# Interface changes in an antibody Fv against a Shewanella DUF1488 protein

Target, a DUF1488 domain-containing protein from Shewanella: MNQSVIFGDSCQWDTDRSSVHFVAQQQGMTIDCYINLAALLALSGLEEAQPQQVIALFEQFRFDIEDRAQELIDQEAVDEQGCLVINSI

Starting antibody Fv: VH: EVQLVQSGAEVKKPGESLRISCKGSGYTSTKSYFTWVRQMPGKGLEWMGRIDLEDSETNYSPSFQGHVTISADKSISTAYLQWSSLKASDTAMYYCARGHVPGGGLFDYWGQGTLVTVSS VL: DIQMTQSPSSLSASVGDRVTITCRASQSMYSVFNWYQQKPGKAPKLLIYATFILQSGVPSRFSGSGSGTDFTLTISSLQPEDFATYYCQQLYSRSSGTFGQGTKVEIK

The site is mostly helical. It offers nonpolar side chains at Leu43, Ala56, Leu57, Phe61 and Phe63, and at Leu46 in a loop. Gln60 lies among them, and Glu59, Asp64, Glu66 and Asp67 make the site acidic.

Binder residues are marked HC (heavy chain) or LC (light chain), and unmarked residues belong to the target. Numbering is sequential along each chain. Each trial changes the parent, the best design so far, and is compared with it. All structures and binding effects here are computed predictions, and none has been measured.

## HC CDR3 and the neighbouring LC loops

Trial 1 changes HC glycine 104 to serine in CDR3 and LC tyrosine 30 to arginine in CDR1. The glycine backbone hydrogen-bonds to Gln60 and Asp64, while the tyrosine hydrogen-bonds to Asp9 and rests against Arg62. With these changes, the design likely ranks above the parent as a binder, and both are carried forward.

HC Ser104 keeps the backbone bonds and adds contact with Phe61. LC Arg30 only grazes Glu59, and LC Ala50 no longer packs against Gln60. The serine may fill a small space without disturbing the backbone, although neither change is tested alone.

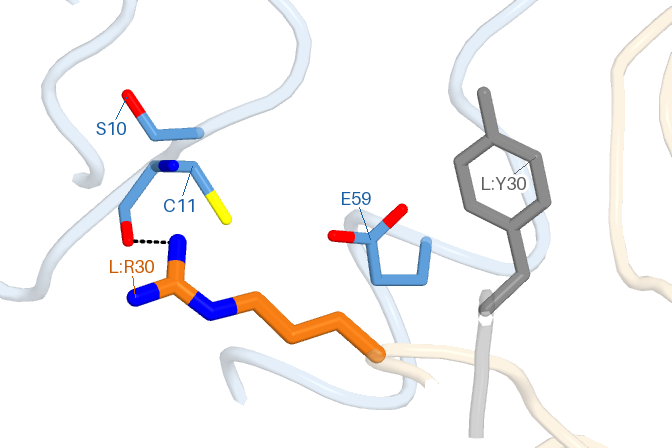
LC tyrosine 30 to arginine near Ser10, Cys11 and Glu59, with the old binder laid onto the new pose, the old side chain gray, the new one orange and target residues blue. Only one of the repeated predictions is pictured each time, with dashes for its possible hydrogen bonds; a bond that most other predictions lack is treated as absent in the text.

Trial 2 changes HC histidine 100 to glutamine and HC glycine 103 to aspartate, both in CDR3. The histidine hydrogen-bonds to the backbone of Leu43, and the glycine backbone to Asp64. Predicted binding after these changes is on par with that of the parent, which stays in place.

HC Gln100 makes no lasting target contact, and LC Tyr49 loses its packing against Gln60. HC Asp103 keeps the backbone bond and reaches Phe63, but brings negative charge close to Asp64 and Asp67. The added packing may offset the repulsion and the lost contacts.

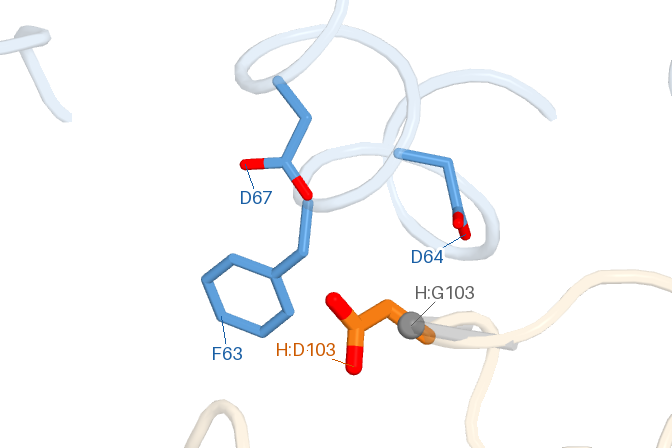
HC glycine 103 to aspartate, shown with Phe63, Asp64 and Asp67.

Trial 3 changes HC glycine 103 to leucine, at a position whose only contact is the backbone bond to Asp64. The model says this strengthens the interface with the target, and the variant becomes the parent.

HC Leu103 retains that bond and lies against Phe63 and Asp64. LC Leu91 gains contact with Phe63 and LC Arg30 with Glu59, while LC Tyr49 loses its packing against Gln60. Leucine probably helps by covering the aromatic ring without adding negative charge to an acidic surface.

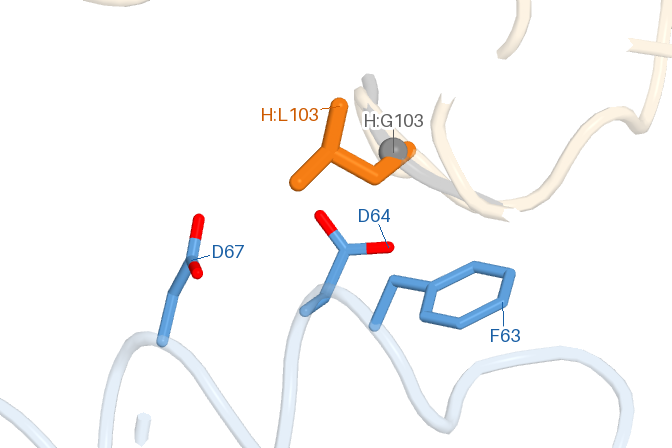
HC glycine 103 to leucine, shown with Phe63, Asp64 and Asp67.

Trial 4 changes LC tyrosine 92 to threonine in CDR3, where the tyrosine just brushes Phe63. According to the structural model, this leaves binding essentially unaffected, and the parent is retained.

LC Thr92 has no stable contact with the target, and elsewhere HC Lys31 forms a salt bridge with Asp67. The glancing contact of the tyrosine ring appears dispensable.

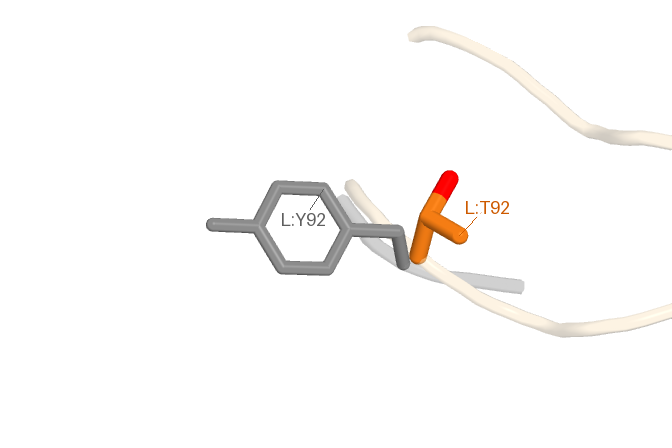
LC tyrosine 92 to threonine, with no target residue near enough to draw.

## LC CDR2 and the base of HC CDR3

Trial 5 changes LC alanine 50 to aspartate and LC isoleucine 53 to lysine, both in CDR2. The alanine sits against Ala56 and Leu57 and hydrogen-bonds through its backbone to Gln60. The isoleucine meets Leu46 and Leu57. The pair is expected to weaken binding greatly and is discarded.

The variant cannot be placed reliably on the target, so its contacts are unknown. Both changes put charge where the parent meets a nonpolar patch, and the cost of stripping water from charged groups is a plausible cause.

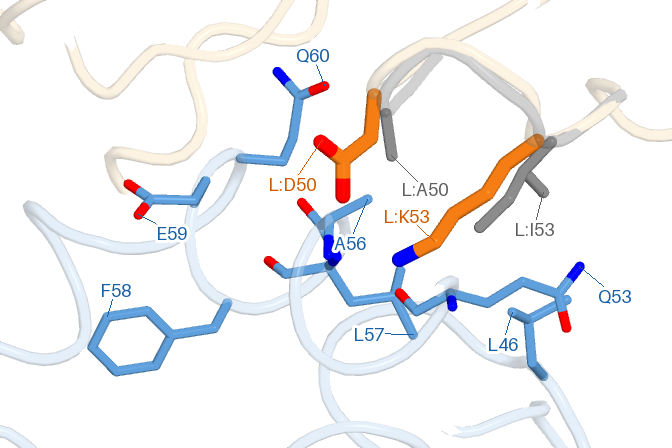
LC alanine 50 to aspartate and LC isoleucine 53 to lysine, laid onto the parent's pose beside target residues including Leu46, Ala56, Leu57 and Gln60.

Trial 6 changes HC aspartate 108 to alanine at the base of CDR3, where the aspartate has no persistent target contact. With this change, the design likely ranks below the parent as a binder, so the aspartate stays.

HC Ala108 does not engage the target either. LC Arg94 gains a salt bridge with Glu66, and LC Arg30 loses its packing against Glu59. These shifts do not clearly explain the result, though the aspartate may help to hold the loop in shape.

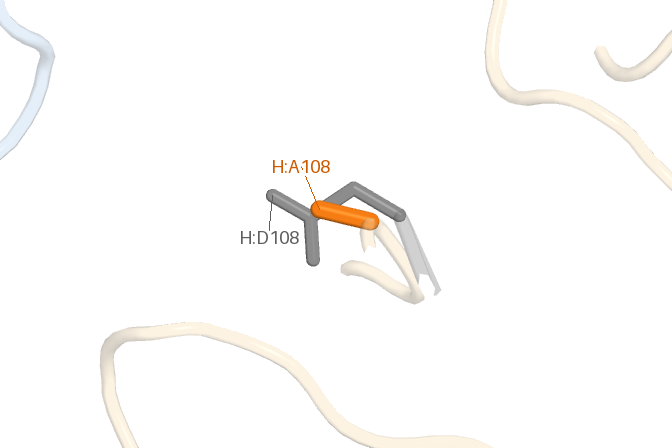
HC aspartate 108 to alanine, with no target residue close enough to show.

## The LC contacts around Glu59 and Gln60

Trial 7 changes LC arginine 30 to histidine. In the current parent, the arginine forms salt bridges with Asp9 and Glu59 and lies against Glu59 and the like-charged Arg62. Modelled binding after the change is about equal to that of the parent, and the arginine is kept.

LC His30 hydrogen-bonds to Glu59 and Arg62 and stays packed against the latter. New hydrogen bonds and reduced repulsion may compensate for the lost salt bridges.

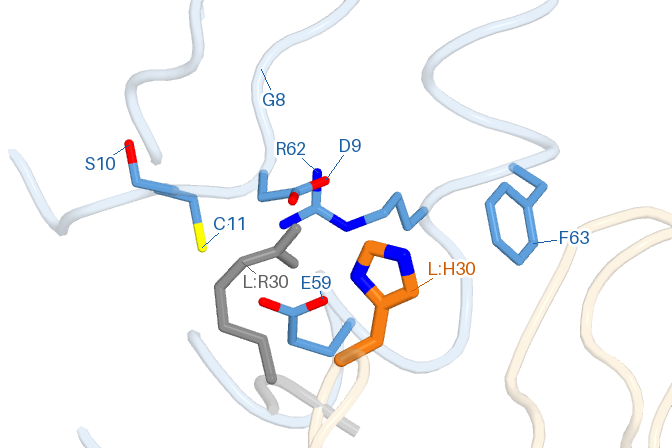
LC arginine 30 to histidine, with target residues including Asp9, Glu59, Arg62 and Phe63.

Trial 8 changes LC alanine 50 to isoleucine. The alanine touches Ala56 and Leu57, with its backbone bonded to Gln60. The model says the change severely weakens the interface, and it is dropped.

LC Ile50 touches the same residues, but the backbone bond is gone. LC Phe52 shifts from Ala56 to Gln53, LC Ile53 loses Leu57, and LC Arg30 no longer packs against Glu59. LC Arg94 gains bonds to Glu66 and the Phe63 backbone. Because isoleucine is nonpolar, size is the likely problem: a branched side chain seems to push CDR2 out of its close fit.

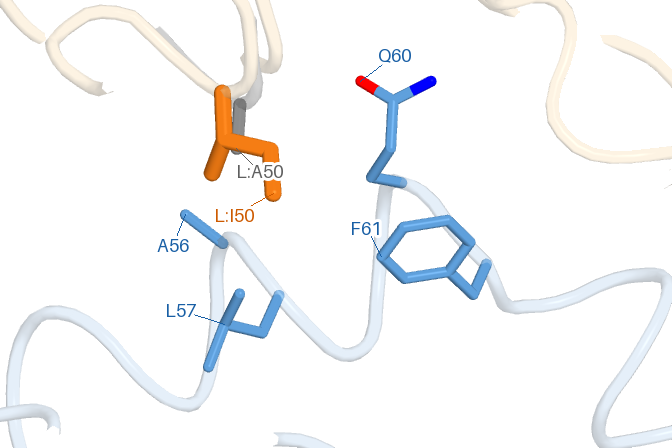
LC alanine 50 to isoleucine, shown with Ala56, Leu57, Gln60 and Phe61.

## The helical face from Gln60 to Asp67

Trial 9 changes HC valine 101 to threonine and LC leucine 91 to alanine, each in its chain's CDR3. The valine contacts Leu43, Phe61 and Asp64, and the leucine contacts Phe63. According to the structural model, binding is about the same, and neither change is adopted.

HC Thr101, similar in shape to valine, keeps Leu43 and Phe61 and hydrogen-bonds to Asp64. LC Ala91 leaves Phe63 and only skims Gln60, and LC Arg30 loses its packing against Glu59. HC His100 gains contact with Phe61, while HC Lys31 and HC Leu103 reach Asp67. These gains and losses may cancel.

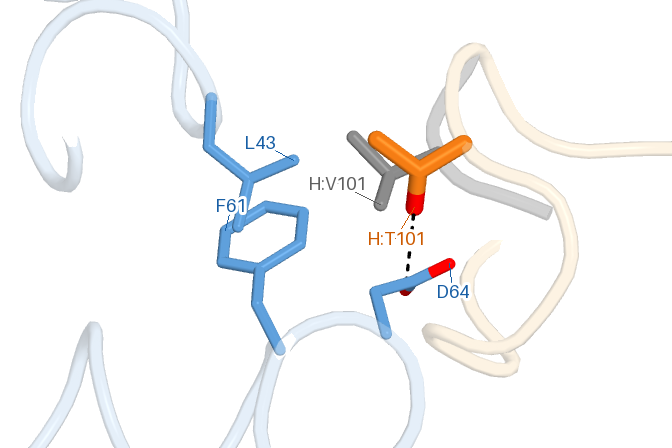
HC valine 101 to threonine, shown with Leu43, Phe61 and Asp64.

Trial 10 changes HC leucine 103 to arginine and LC valine 32 to tyrosine. The leucine covers Phe63 and Asp64, and the valine, in CDR1, lies against Glu59 and Gln60. These changes are expected to weaken binding sharply, and the parent stands.

HC Arg103 keeps the leucine's contacts and adds a salt bridge with Asp67. LC Tyr32 meets Ala56 and Glu59 but not Gln60, which LC Tyr49 now touches. Since the arginine's contacts look favorable, crowding by the tyrosine is a possible cause, but the effects cannot be separated.

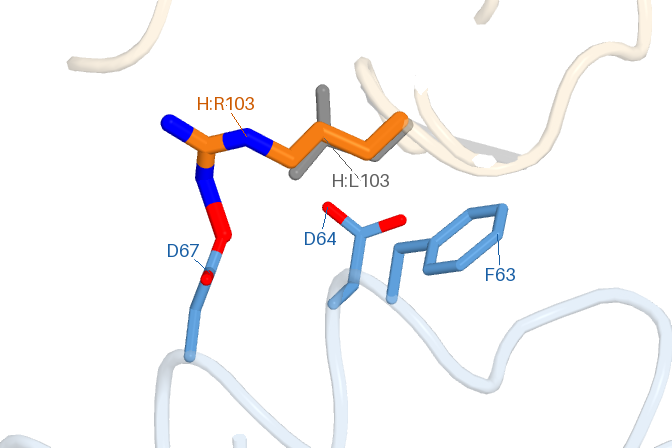
HC leucine 103 to arginine, shown with Phe63, Asp64 and Asp67.

Trial 11 changes HC leucine 103 to arginine and HC serine 104 to tryptophan. The leucine rests on Phe63 and Asp64, while the serine touches Phe61 and bonds through its backbone to Gln60 and Asp64. Computed binding after these changes is far worse than that of the parent, and both are rejected.

HC Arg103 keeps only its backbone bond to Asp64. HC Trp104 lies against Phe63 and Asp64 and hydrogen-bonds to Asp67, but lacks the serine's backbone bonds. HC His100 also loses its bond to Leu43. The large ring probably displaces the loop, at a cost that new LC contacts with Asp9 and Gln60 do not repay.

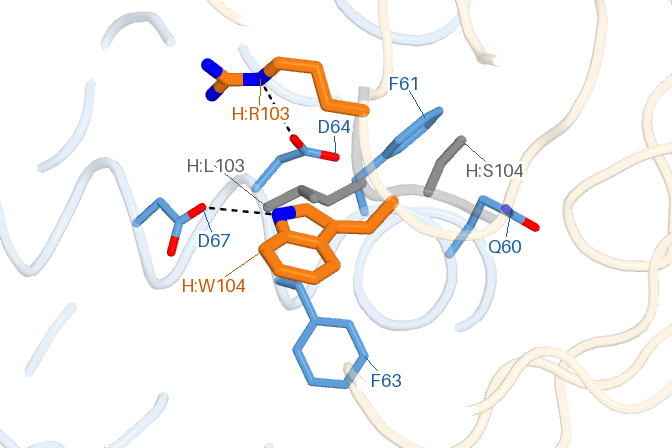
HC serine 104 to tryptophan and HC leucine 103 to arginine, shown with Gln60, Phe61, Phe63, Asp64 and Asp67.

Trial 12 changes HC leucine 103 to asparagine and HC leucine 106 to tyrosine, both in CDR3. The first leucine covers Phe63 and Asp64, whereas the second scarcely reaches Gln60. With this pair, the design likely ranks below the parent as a binder and is set aside.

HC Asn103 keeps the leucine's contacts and adds hydrogen bonds to Asp64 and Asp67, and HC Tyr106 meets Gln60 and Phe61. However, LC Leu91 loses its packing against Phe63, as does LC Arg30 against Glu59. The new polar bonds may be worth less than nonpolar cover for Phe63, or the tyrosine may disturb the fit.

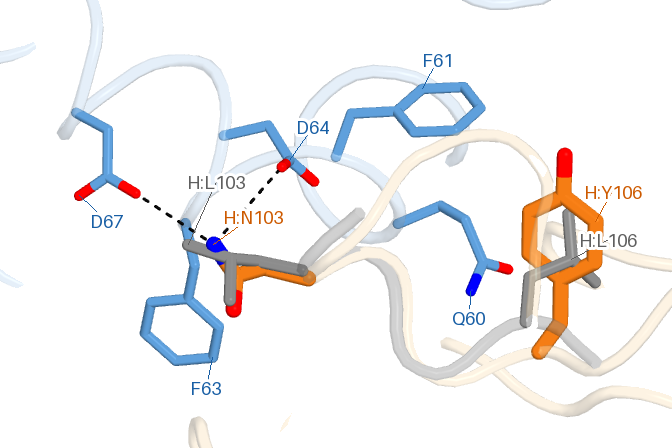
HC leucine 103 to asparagine and HC leucine 106 to tyrosine, shown with Gln60, Phe61, Phe63, Asp64 and Asp67.

## The LC loops and HC CDR1

Trial 13 changes LC phenylalanine 52 to leucine in CDR2 and LC glycine 97 to leucine in CDR3. The phenylalanine touches Ala56, and the glycine has no regular target contact. The model says the pair strengthens the interface, and both changes enter the parent.

LC Leu52 lies against Gln52, while LC Leu97 makes no sustained contact. LC Arg30 trades its salt bridge and packing with Glu59 for a hydrogen bond to that residue's backbone. The contacts offer no clear explanation. LC Leu52 may fit the helix better, or LC Leu97 may stiffen its loop.

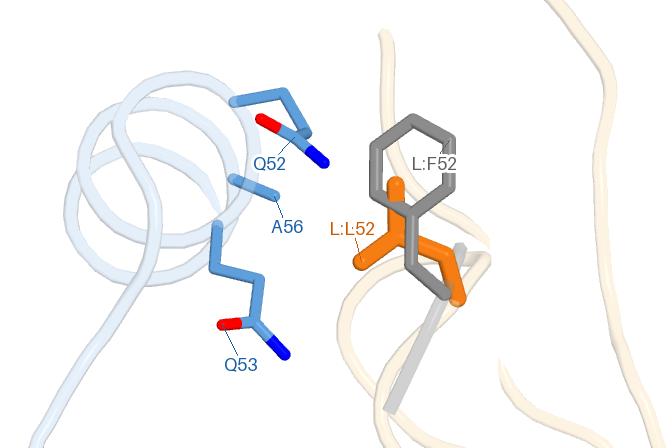
LC phenylalanine 52 to leucine, shown with the target's Gln52, Gln53 and Ala56.

Trial 14 changes LC valine 32 to proline and LC arginine 94 to leucine. The valine now contacts Ala56 and Glu59. The arginine, in CDR3, lies against Phe63 and forms a salt bridge with Asp67. According to the structural model, the changes decrease binding, and neither is kept.

LC Pro32 touches Glu59 and Gln60. LC Leu94 retains Phe63 but cannot form the salt bridge, although HC Lys31 now pairs with Asp67. LC Arg30 packs against Glu59 again but loses its backbone bond there and its contact with Phe63. Either the missing charge or proline's constraint on CDR1 could be responsible.

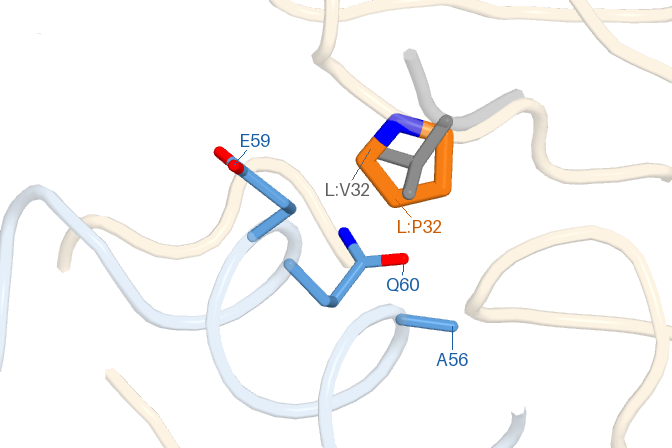
LC valine 32 to proline, shown with Ala56, Glu59 and Gln60.

Trial 15 changes HC phenylalanine 34 to isoleucine in CDR1, where the phenylalanine has no consistent target contact. The change is expected to leave binding much as it is, and the parent is retained.

HC Ile34 likewise does not engage the target, so this position seems to tolerate an exchange of nonpolar side chains.

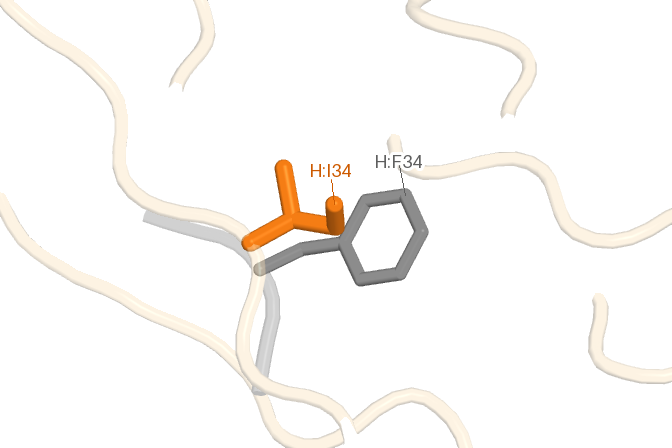
HC phenylalanine 34 to isoleucine, with no target residue within drawing range.

## The whole interface

The best design comes from trial 13. It carries HC Leu103, HC Ser104, LC Arg30, LC Leu52 and LC Leu97. It is predicted to bind far better than the starting design, and its interface is modelled with confidence.

Final design: VH: EVQLVQSGAEVKKPGESLRISCKGSGYTSTKSYFTWVRQMPGKGLEWMGRIDLEDSETNYSPSFQGHVTISADKSISTAYLQWSSLKASDTAMYYCARGHVPLSGLFDYWGQGTLVTVSS VL: DIQMTQSPSSLSASVGDRVTITCRASQSMRSVFNWYQQKPGKAPKLLIYATLILQSGVPSRFSGSGSGTDFTLTISSLQPEDFATYYCQQLYSRSSLTFGQGTKVEIK

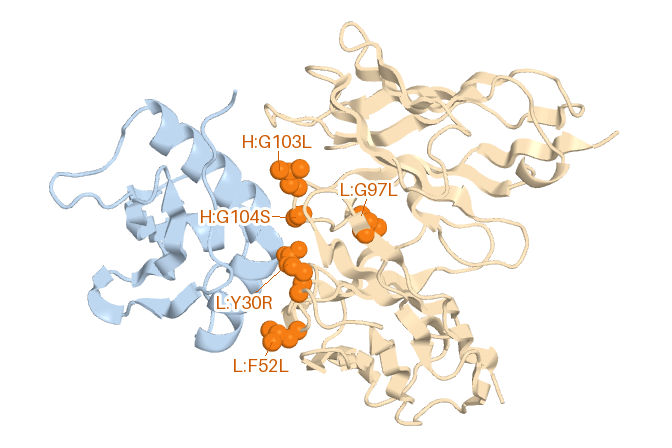
The final complex, with the target pale blue, the binder pale orange and side chains that differ from the start as orange spheres.

The predictions favor an HC CDR3 whose backbone bonds to Gln60 and Asp64 while its side chains cover Leu43, Phe61 and Phe63. Leucine at HC 103 is the only change that improves predicted binding when made alone. A small residue appears to suit HC 104, and valine or threonine fits HC 101. On the light chain, the predictions favor a small alanine at LC 50, a nonpolar residue at LC 53 against Leu46 and Leu57, a compact valine at LC 32, and arginine at LC 94 facing Asp67, although only LC 50 is tested separately. LC 30 accepts arginine or histidine, and LC 92 and HC 34 tolerate the changes tried.

The predictions disfavor bulk at LC 50 and replacing HC Asp108 with alanine, despite that residue's lack of target contact. Paired changes also argue against charge facing the Leu46 and Leu57 patch, and against large rings at LC 32 or HC 104. Extra polar bonds to Asp64 or Asp67 do not guarantee better modelled binding, which seems to depend more on close nonpolar packing and intact backbone hydrogen bonds.